# Mutating a minibinder against an Aha1-like domain

The target was the Activator of Hsp90 ATPase homologue 1/2-like C-terminal domain-containing protein from Chloroflexota.

Target sequence: MTTIEHPDRTLVIERVFDAPRELVYAAWTDGDKIDSWWGPSMMTTKTVARDFSVGGSWQYEMFIPDGKSMGKIVVNSYTQIVPNEKIVWNEQLAGDDSNRVEITLLFEDAGEETKLTMFILHDTPEQKDMNESGGMLMGFNMTLDSFTEFVAQQSA

Starting minibinder: MKKKKDPDSPEAIAIKRRVMELAKRMHDGDASPEVVKEFTDSIKEYLDDVENPLPLFKALGGMAPPR

Predicted starting complex, target first:
Amino acid sequence: MTTIEHPDRTLVIERVFDAPRELVYAAWTDGDKIDSWWGPSMMTTKTVARDFSVGGSWQYEMFIPDGKSMGKIVVNSYTQIVPNEKIVWNEQLAGDDSNRVEITLLFEDAGEETKLTMFILHDTPEQKDMNESGGMLMGFNMTLDSFTEFVAQQSA
Amino acid sequence: MKKKKDPDSPEAIAIKRRVMELAKRMHDGDASPEVVKEFTDSIKEYLDDVENPLPLFKALGGMAPPR
Repeated sequence: MTTIEHPDRTLVIERVFDAPRELVYAAWTDGDKIDSWWGPSMMTTKTVARDFSVGGSWQYEMFIPDGKSMGKIVVNSYTQIVPNEKIVWNEQLAGDDSNRVEITLLFEDAGEETKLTMFILHDTPEQKDMNESGGMLMGFNMTLDSFTEFVAQQSA
Repeated sequence: MKKKKDPDSPEAIAIKRRVMELAKRMHDGDASPEVVKEFTDSIKEYLDDVENPLPLFKALGGMAPPR
């Protein structure tokens, strides 16, 4: 059981998926599998650069339904990768580290199933409260609903 | 010079919440042209008015690797 070091500024999301841990991890990290379940259908994400390794990053741009860019590059910088167990990255806008967060994903066996835990560590409790109030958990839950459907299809 | 709002201001939070309510409606199957337009317009309002829009990117489910 992982102890939360900064509970006053960390948001936590847990989901159980009916699939072995290796399948859930591969679905999350493999570009071919992520493209099968990722994202709200009304938005488009274009990768600018991706290097899935410690010290590498994933950089992307988002487009709204009329095709207009949201005008910023998001940079996800990987600081720890433990295959099938843990991924840690820092997330910010290119050139602007205000509102930066550190995200930790844990993949744990739960019998034949997988427990996925996402820790979203903020710099301050105020930033955490703002993100929570502004619908961050709603957005993540919608994405995880889609992932649940994808995983169910793989296990059927 | 236009001064953008702090992303943790009540005004910025309200716009972001509206965006997420519309996203939820579309997720649940209501993707009429009117809903899509309002969703798009609300995002543009946020981008025009709010400094550092990363919280909106996160709210749209967008910070896990999309690959």

All structures and binding effects here are computed estimates, not measurements.

## Trial 1: P65A+P66A

Binder Pro65 and Pro66, in the C-terminal tail, lay against target Trp58, with Pro65 also reaching Trp89 and Pro66 Trp38. The mutations yielded a tighter predicted binder, which became the parent sequence for further trials. The binder shifted, and both alanines grazed target Asn99, Gln127 and Asn131. Removing the rigid prolines may have let the tail settle there.

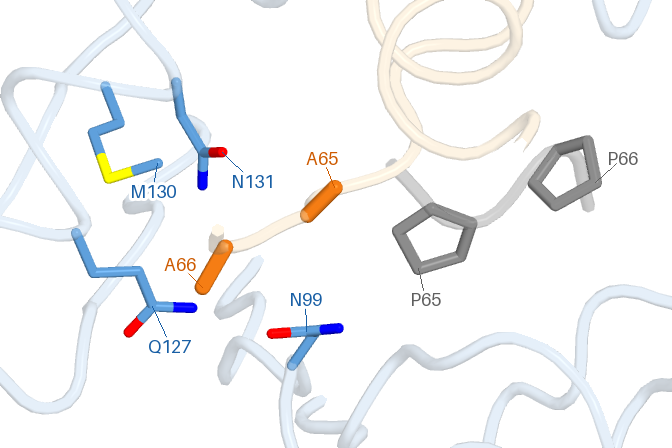
P65A+P66A near target Asn99, Gln127 and Asn131, with the old binder overlaid on the new pose (old side chains gray, new orange, target blue). Here and below, any dashes link polar atoms that lie close in one sampled model; the text follows the consensus of the predictions, so the two can differ.

## Trial 2: H27W+L60E+A64F

Binder His27 (helix 1) hydrogen-bonded to target Asp145, Leu60 (helix 3) rested on target Met70, and tail residue Ala64 brushed target Glu91 and Asn99. Predicted binding deteriorated sharply. No reliable binding arrangement emerged, so contacts could not show whether the added bulk or charge was responsible.

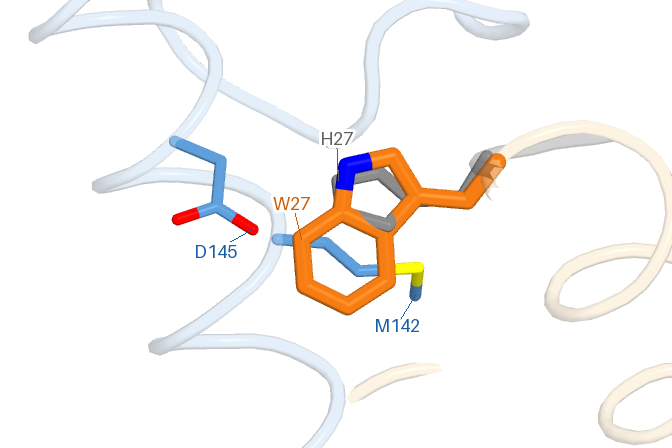
H27W near target Met142 and Asp145, overlaid on the earlier pose.

## Trial 3: F57I+A66V

Binder Phe57, in helix 3, covered target Met70, Lys72, Val74 and Leu93, while Ala66 grazed target Asn99, Gln127 and Asn131. The variant was expected to bind more weakly than the parent sequence. Ile57 kept only Met70 and Leu93, and in a shifted pose Val66 met target Trp38, Met118 and Phe140. Isoleucine probably covered too little of the patch.

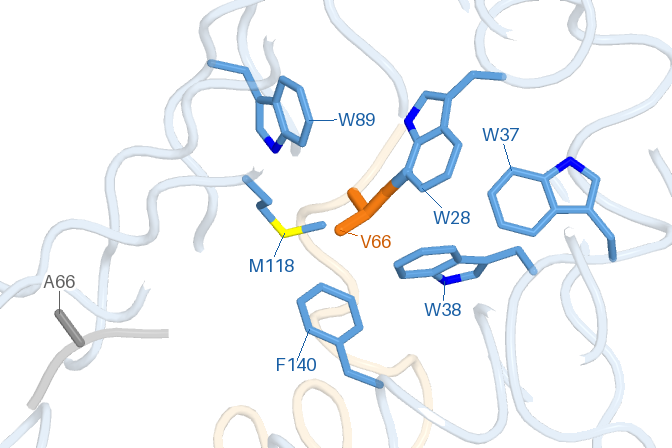
A66V near target Trp38, Met118 and Phe140, with the old binder overlaid on the new pose.

## Trial 4: A23F+F57P

Binder Ala23, in helix 1, touched target Met142, and Phe57 occupied the target's Met70/Val74/Leu93 patch. These mutations gave a looser predicted binder. The pose changed: Phe23 spread over target Pro40, Met138, Gly139 and Met142, but Pro57 only skimmed target Gly134. Proline lacks both an aromatic face and a backbone NH, so packing and helix may both have suffered.

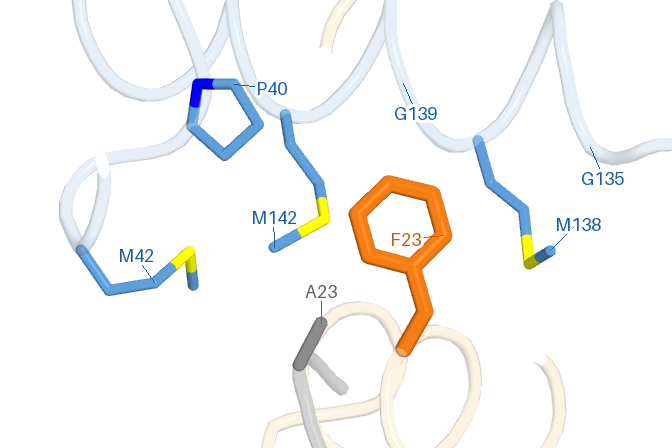
A23F near target Pro40, Met138, Gly139 and Met142.

## Trial 5: V19I+A65P+A66P

Binder Val19 (helix 1) had no lasting target contact, and Ala65 and Ala66 lay loosely by target Asn99, Gln127 and Asn131. Modelled binding declined. The binder moved, and none of the new residues held a contact. This fit the idea that prolines hindered the tail, although V19I came along too.

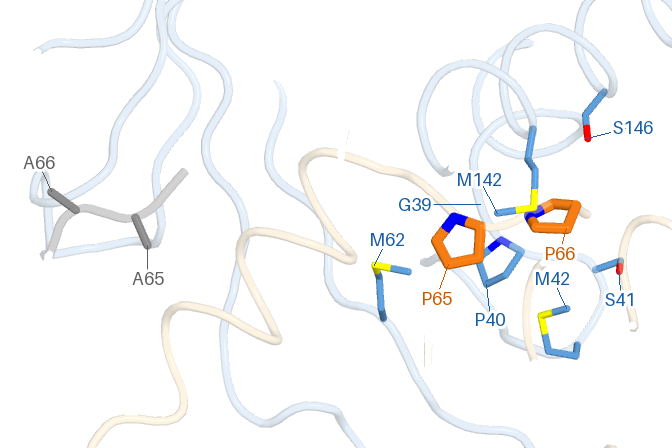
A65P+A66P near target Pro40, Met42 and Met142, with the old binder overlaid on the new pose.

## Trial 6: A23G+L60R

Binder Ala23 sat against target Met142, and Leu60 against target Met70. The variant was predicted to bind less well than the parent sequence. Gly23 made only glancing contact, Arg60 made no steady one, and binder Phe57 moved onto target Met138, Gly139 and Met142. Glycine may have loosened helix 1, and arginine was probably a poor partner for methionine.

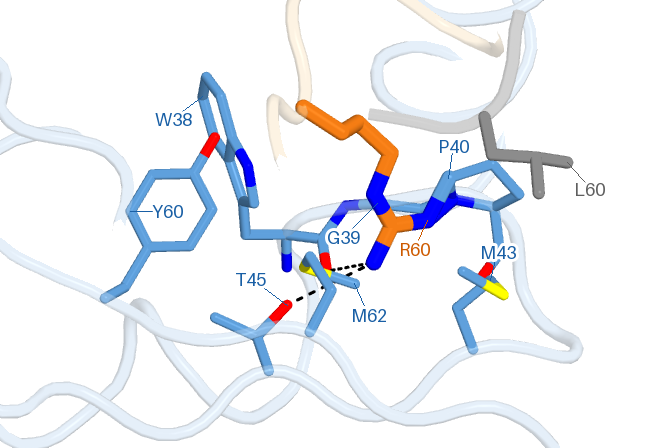
L60R near target Trp38, Met43 and Met62, with the old binder overlaid on the new pose.

## Trial 7: K58T+M63V

Binder Lys58 (helix 3) touched target Asn131 and Met136, and Met63 (tail) touched target Glu91. The pair produced a tighter predicted binder and was carried forward. Thr58 kept Met136, Val63 nestled against target Val74, Glu91 and Leu93, and the backbone of binder Ala59 hydrogen-bonded to that of target Gly139. Shorter side chains may have allowed a closer fit, though neither was tested alone.

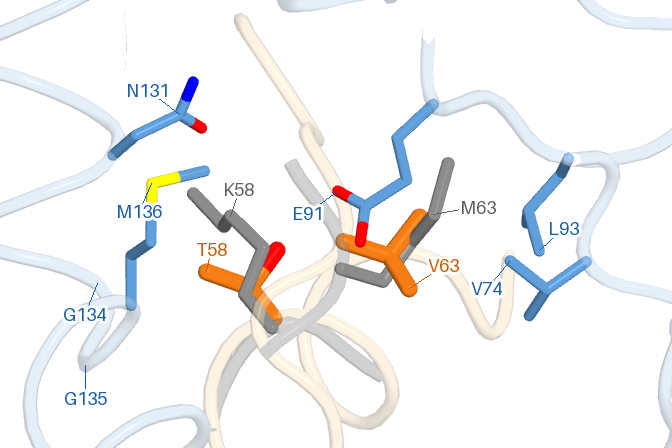
K58T+M63V near target Val74, Glu91, Leu93 and Met136.

## Trial 8: K24L+A64S

Binder Lys24 (helix 1) brushed target Met138, and Ala64 lay against target Arg100 and Val101. Computed binding deteriorated. Leu24 engaged target Met138 and Met142, but Ser64 only grazed target Asn131, and binder Lys16 lost its hydrogen bond to target Gly134. Those losses may have outweighed the new hydrophobic contact.

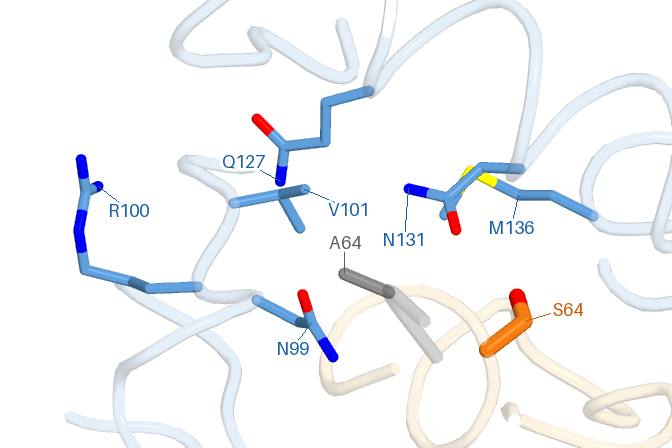
A64S near target Arg100, Val101 and Asn131.

## Trial 9: T40N+F57H

Binder Thr40, in helix 2, touched target Ile64 and Asp66, and Phe57 filled its usual patch. Weaker binding than the parent sequence was predicted. In a shifted pose, Asn40 added target Pro65, while His57 met target Met62, Val74 and Leu93 but lost Met70 and Lys72. The smaller, more polar ring probably suited this largely hydrophobic surface less well.

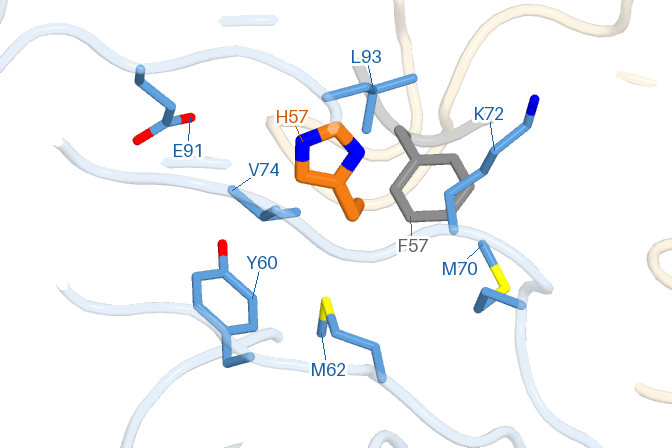
F57H near target Met62, Met70, Val74 and Leu93.

## Trial 10: F57M+R67I

Binder Phe57 spanned target Met70, Lys72, Val74 and Leu93, and the terminal Arg67 touched target Met130. The mutations yielded a looser modelled binder. Met57 retained only Met70 and Lys72, and Ile67 found no stable partner. Hydrophobicity without the ring's breadth may have been insufficient, though the tail also lost contact.

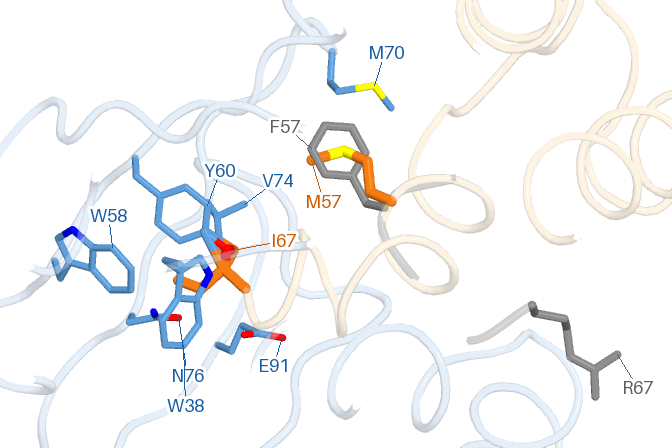
F57M+R67I near target Tyr60, Met70 and Val74.

## Trial 11: L47F+V63A

Binder Leu47 (helix 2) skimmed target Lys68, Ser69 and Met70, and Val63 sat on target Val74, Glu91 and Leu93. Predicted binding fell steeply. Phe47 leaned on Met70, but the pose shifted, Ala63 moved to target Trp38 and Phe140, and binder Ala59 and Ala65 lost backbone hydrogen bonds to the target. Alanine may have been too small to anchor the tail, or Phe47 may have displaced the binder.

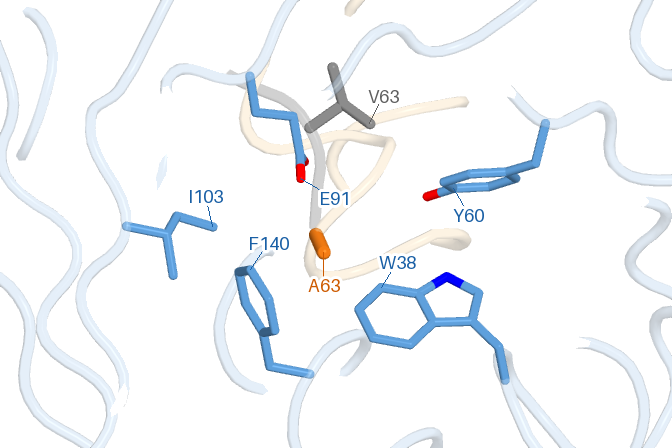
V63A near target Trp38 and Phe140, with the old binder overlaid on the new pose.

## Trial 12: H27I+A66S

Binder His27 hydrogen-bonded to target Asp145, while Ala66 touched target Gln127 and bonded through its backbone to target Asn99. The variant was expected to bind on par with the parent sequence and was not kept. Ile27 lay against target Met42 and Met142, and Ser66 brushed target Ser98, Asn99 and Met130. Hydrophobic packing may have offset the lost hydrogen bonds.

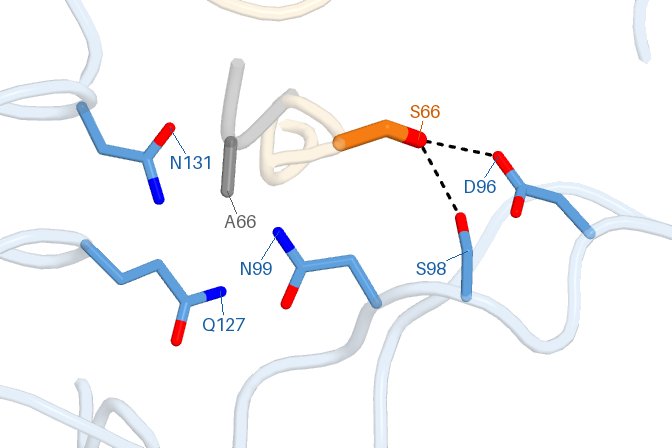
A66S near target Ser98, Asn99 and Gln127.

## Trial 13: K44N+G62S

Binder Lys44 (helix 2) formed a salt bridge with target Asp66 and lay along Ile64 and Lys68. In the tail, Gly62 grazed target Glu91, Met136, Gly139 and Phe140. The pair gave a weaker predicted binder. Both replacements made only faint contact, and the salt bridge and binder Ala59's hydrogen bond vanished. Asparagine lacked lysine's reach and charge, and serine may have disturbed a turn that needed glycine.

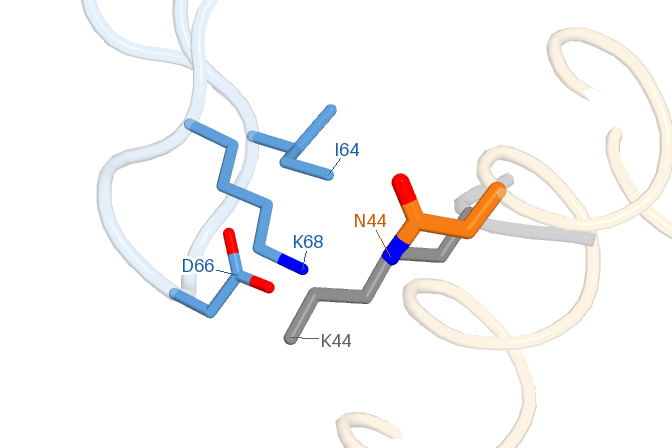
K44N near target Ile64, Asp66 and Lys68.

## Trial 14: D28G+T40N+A64S

Binder Asp28 (helix 1) had no steady target contact, Thr40 touched target Ile64 and Asp66, and Ala64 touched target Arg100 and Val101. Predicted binding improved, making this the parent sequence. Ser64 hydrogen-bonded to target Gln127, Asn131 and the Asn99 backbone, and Asn40 added target Pro65. Gly28 stayed clear, but neighboring His27 gained target Pro40 and a hydrogen bond to the Ser41 backbone.

Serine's hydroxyl plausibly suited that polar cluster. However, A64S and T40N had each appeared in a losing variant, so any benefit seemed to depend on context.

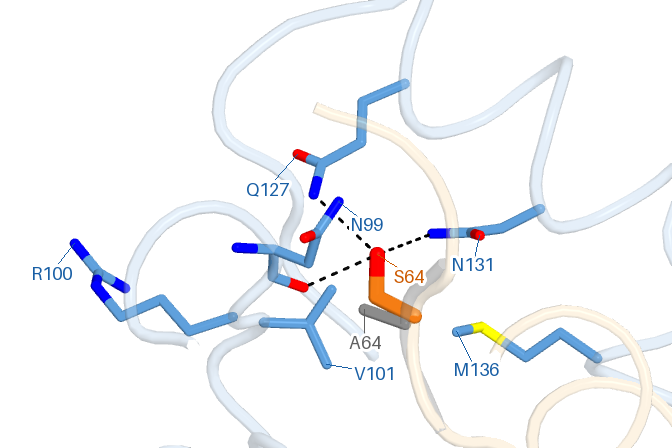
A64S near target Asn99, Gln127 and Asn131.

## Trial 15: K3P+F57H

Binder Lys3, in the N-terminal loop, held no target contact, while Phe57 covered target Met62, Met70, Lys72, Val74 and Leu93. The variant was predicted to bind far more weakly than the parent sequence. Pro3 remained uninvolved, and His57 only grazed the patch, making loss of the phenylalanine the likelier cause.

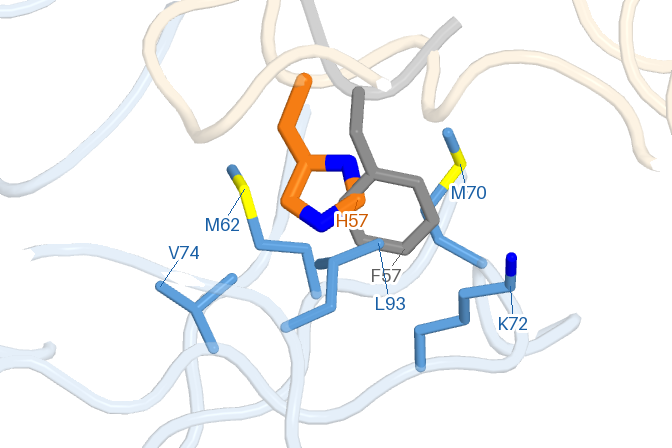
F57H near target Met62, Met70, Lys72, Val74 and Leu93.

## Trial 16: V36T+E51D

Binder Val36 (helix 2) rested on target Pro65, and loop residue Glu51 had no regular partner on the target. The mutations yielded a roughly equivalent predicted binder and were not kept. Thr36 preserved the contact, probably because it is shaped like valine, and Asp51 stayed out of the interface.

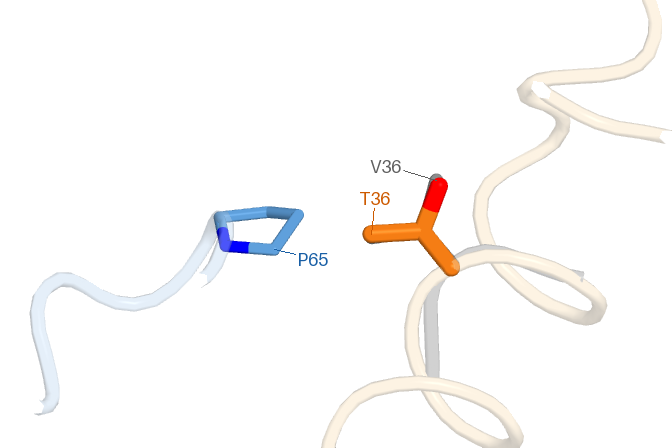
V36T beside target Pro65.

## Trial 17: K2P+K5L

Binder Lys2 and Lys5, in the N-terminal loop, had no persistent target contacts. Modelled binding held steady, and the parent sequence was retained. Neither replacement engaged the target, which likely explained the indifference.

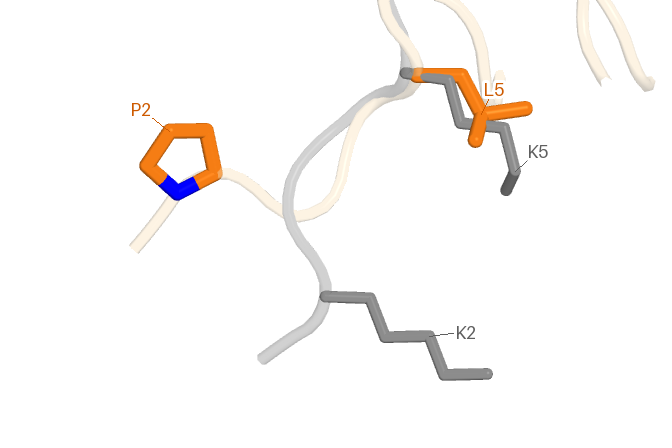
K2P+K5L, with the old binder overlaid on the new pose and no target residue close enough to draw.

## What this target wants from a binder

The best design came from trial 14 and carried D28G+T40N+K58T+M63V+A64S+P65A+P66A. It was predicted to bind far better than the start, with a confidently modelled interface.

Final sequence: MKKKKDPDSPEAIAIKRRVMELAKRMHGGDASPEVVKEFNDSIKEYLDDVENPLPLFTALGGVSAAR

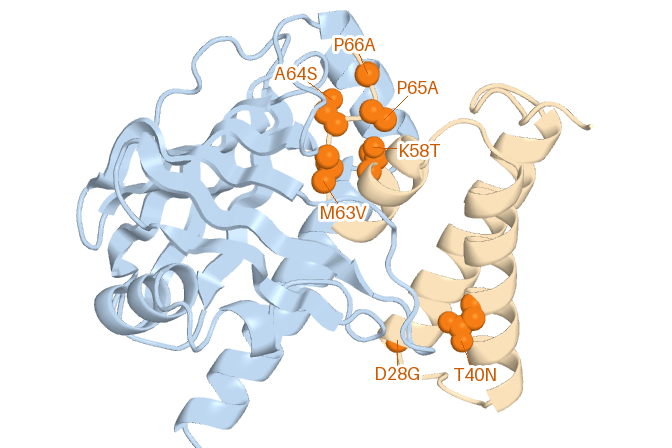
The final complex, with the target pale blue, the binder pale orange and side chains that differ from the start as orange spheres.

The predictions most consistently favored phenylalanine at binder position 57, over target Met62, Met70, Lys72, Val74 and Leu93. Variants with isoleucine, proline, methionine or histidine there all fared worse, though each carried another mutation. Nearby, they favored compact Thr58 against target Met136, and Val63 against target Val74 and Leu93.

In the binder's tail, they favored small residues: Ser64 hydrogen-bonding to target Asn99, Gln127 and Asn131, and alanines at 65 and 66 bonding through their backbones.

Helix 2 held the target's Ile64–Asp66 loop with hydrophobic Phe39 and Ile43, Asn40 and the Lys44 salt bridge. Helix 1 placed Met20 and Ala23 against target Met138 and Met142, while His27 hydrogen-bonded to target Ser41 and Asp145, although isoleucine there was tolerated alongside A66S.

With the caveat that mutations always came in groups, the predictions argued against prolines at binder positions 65 and 66, charge at 60, shrinking Val63, and giving up Lys44 or Gly62.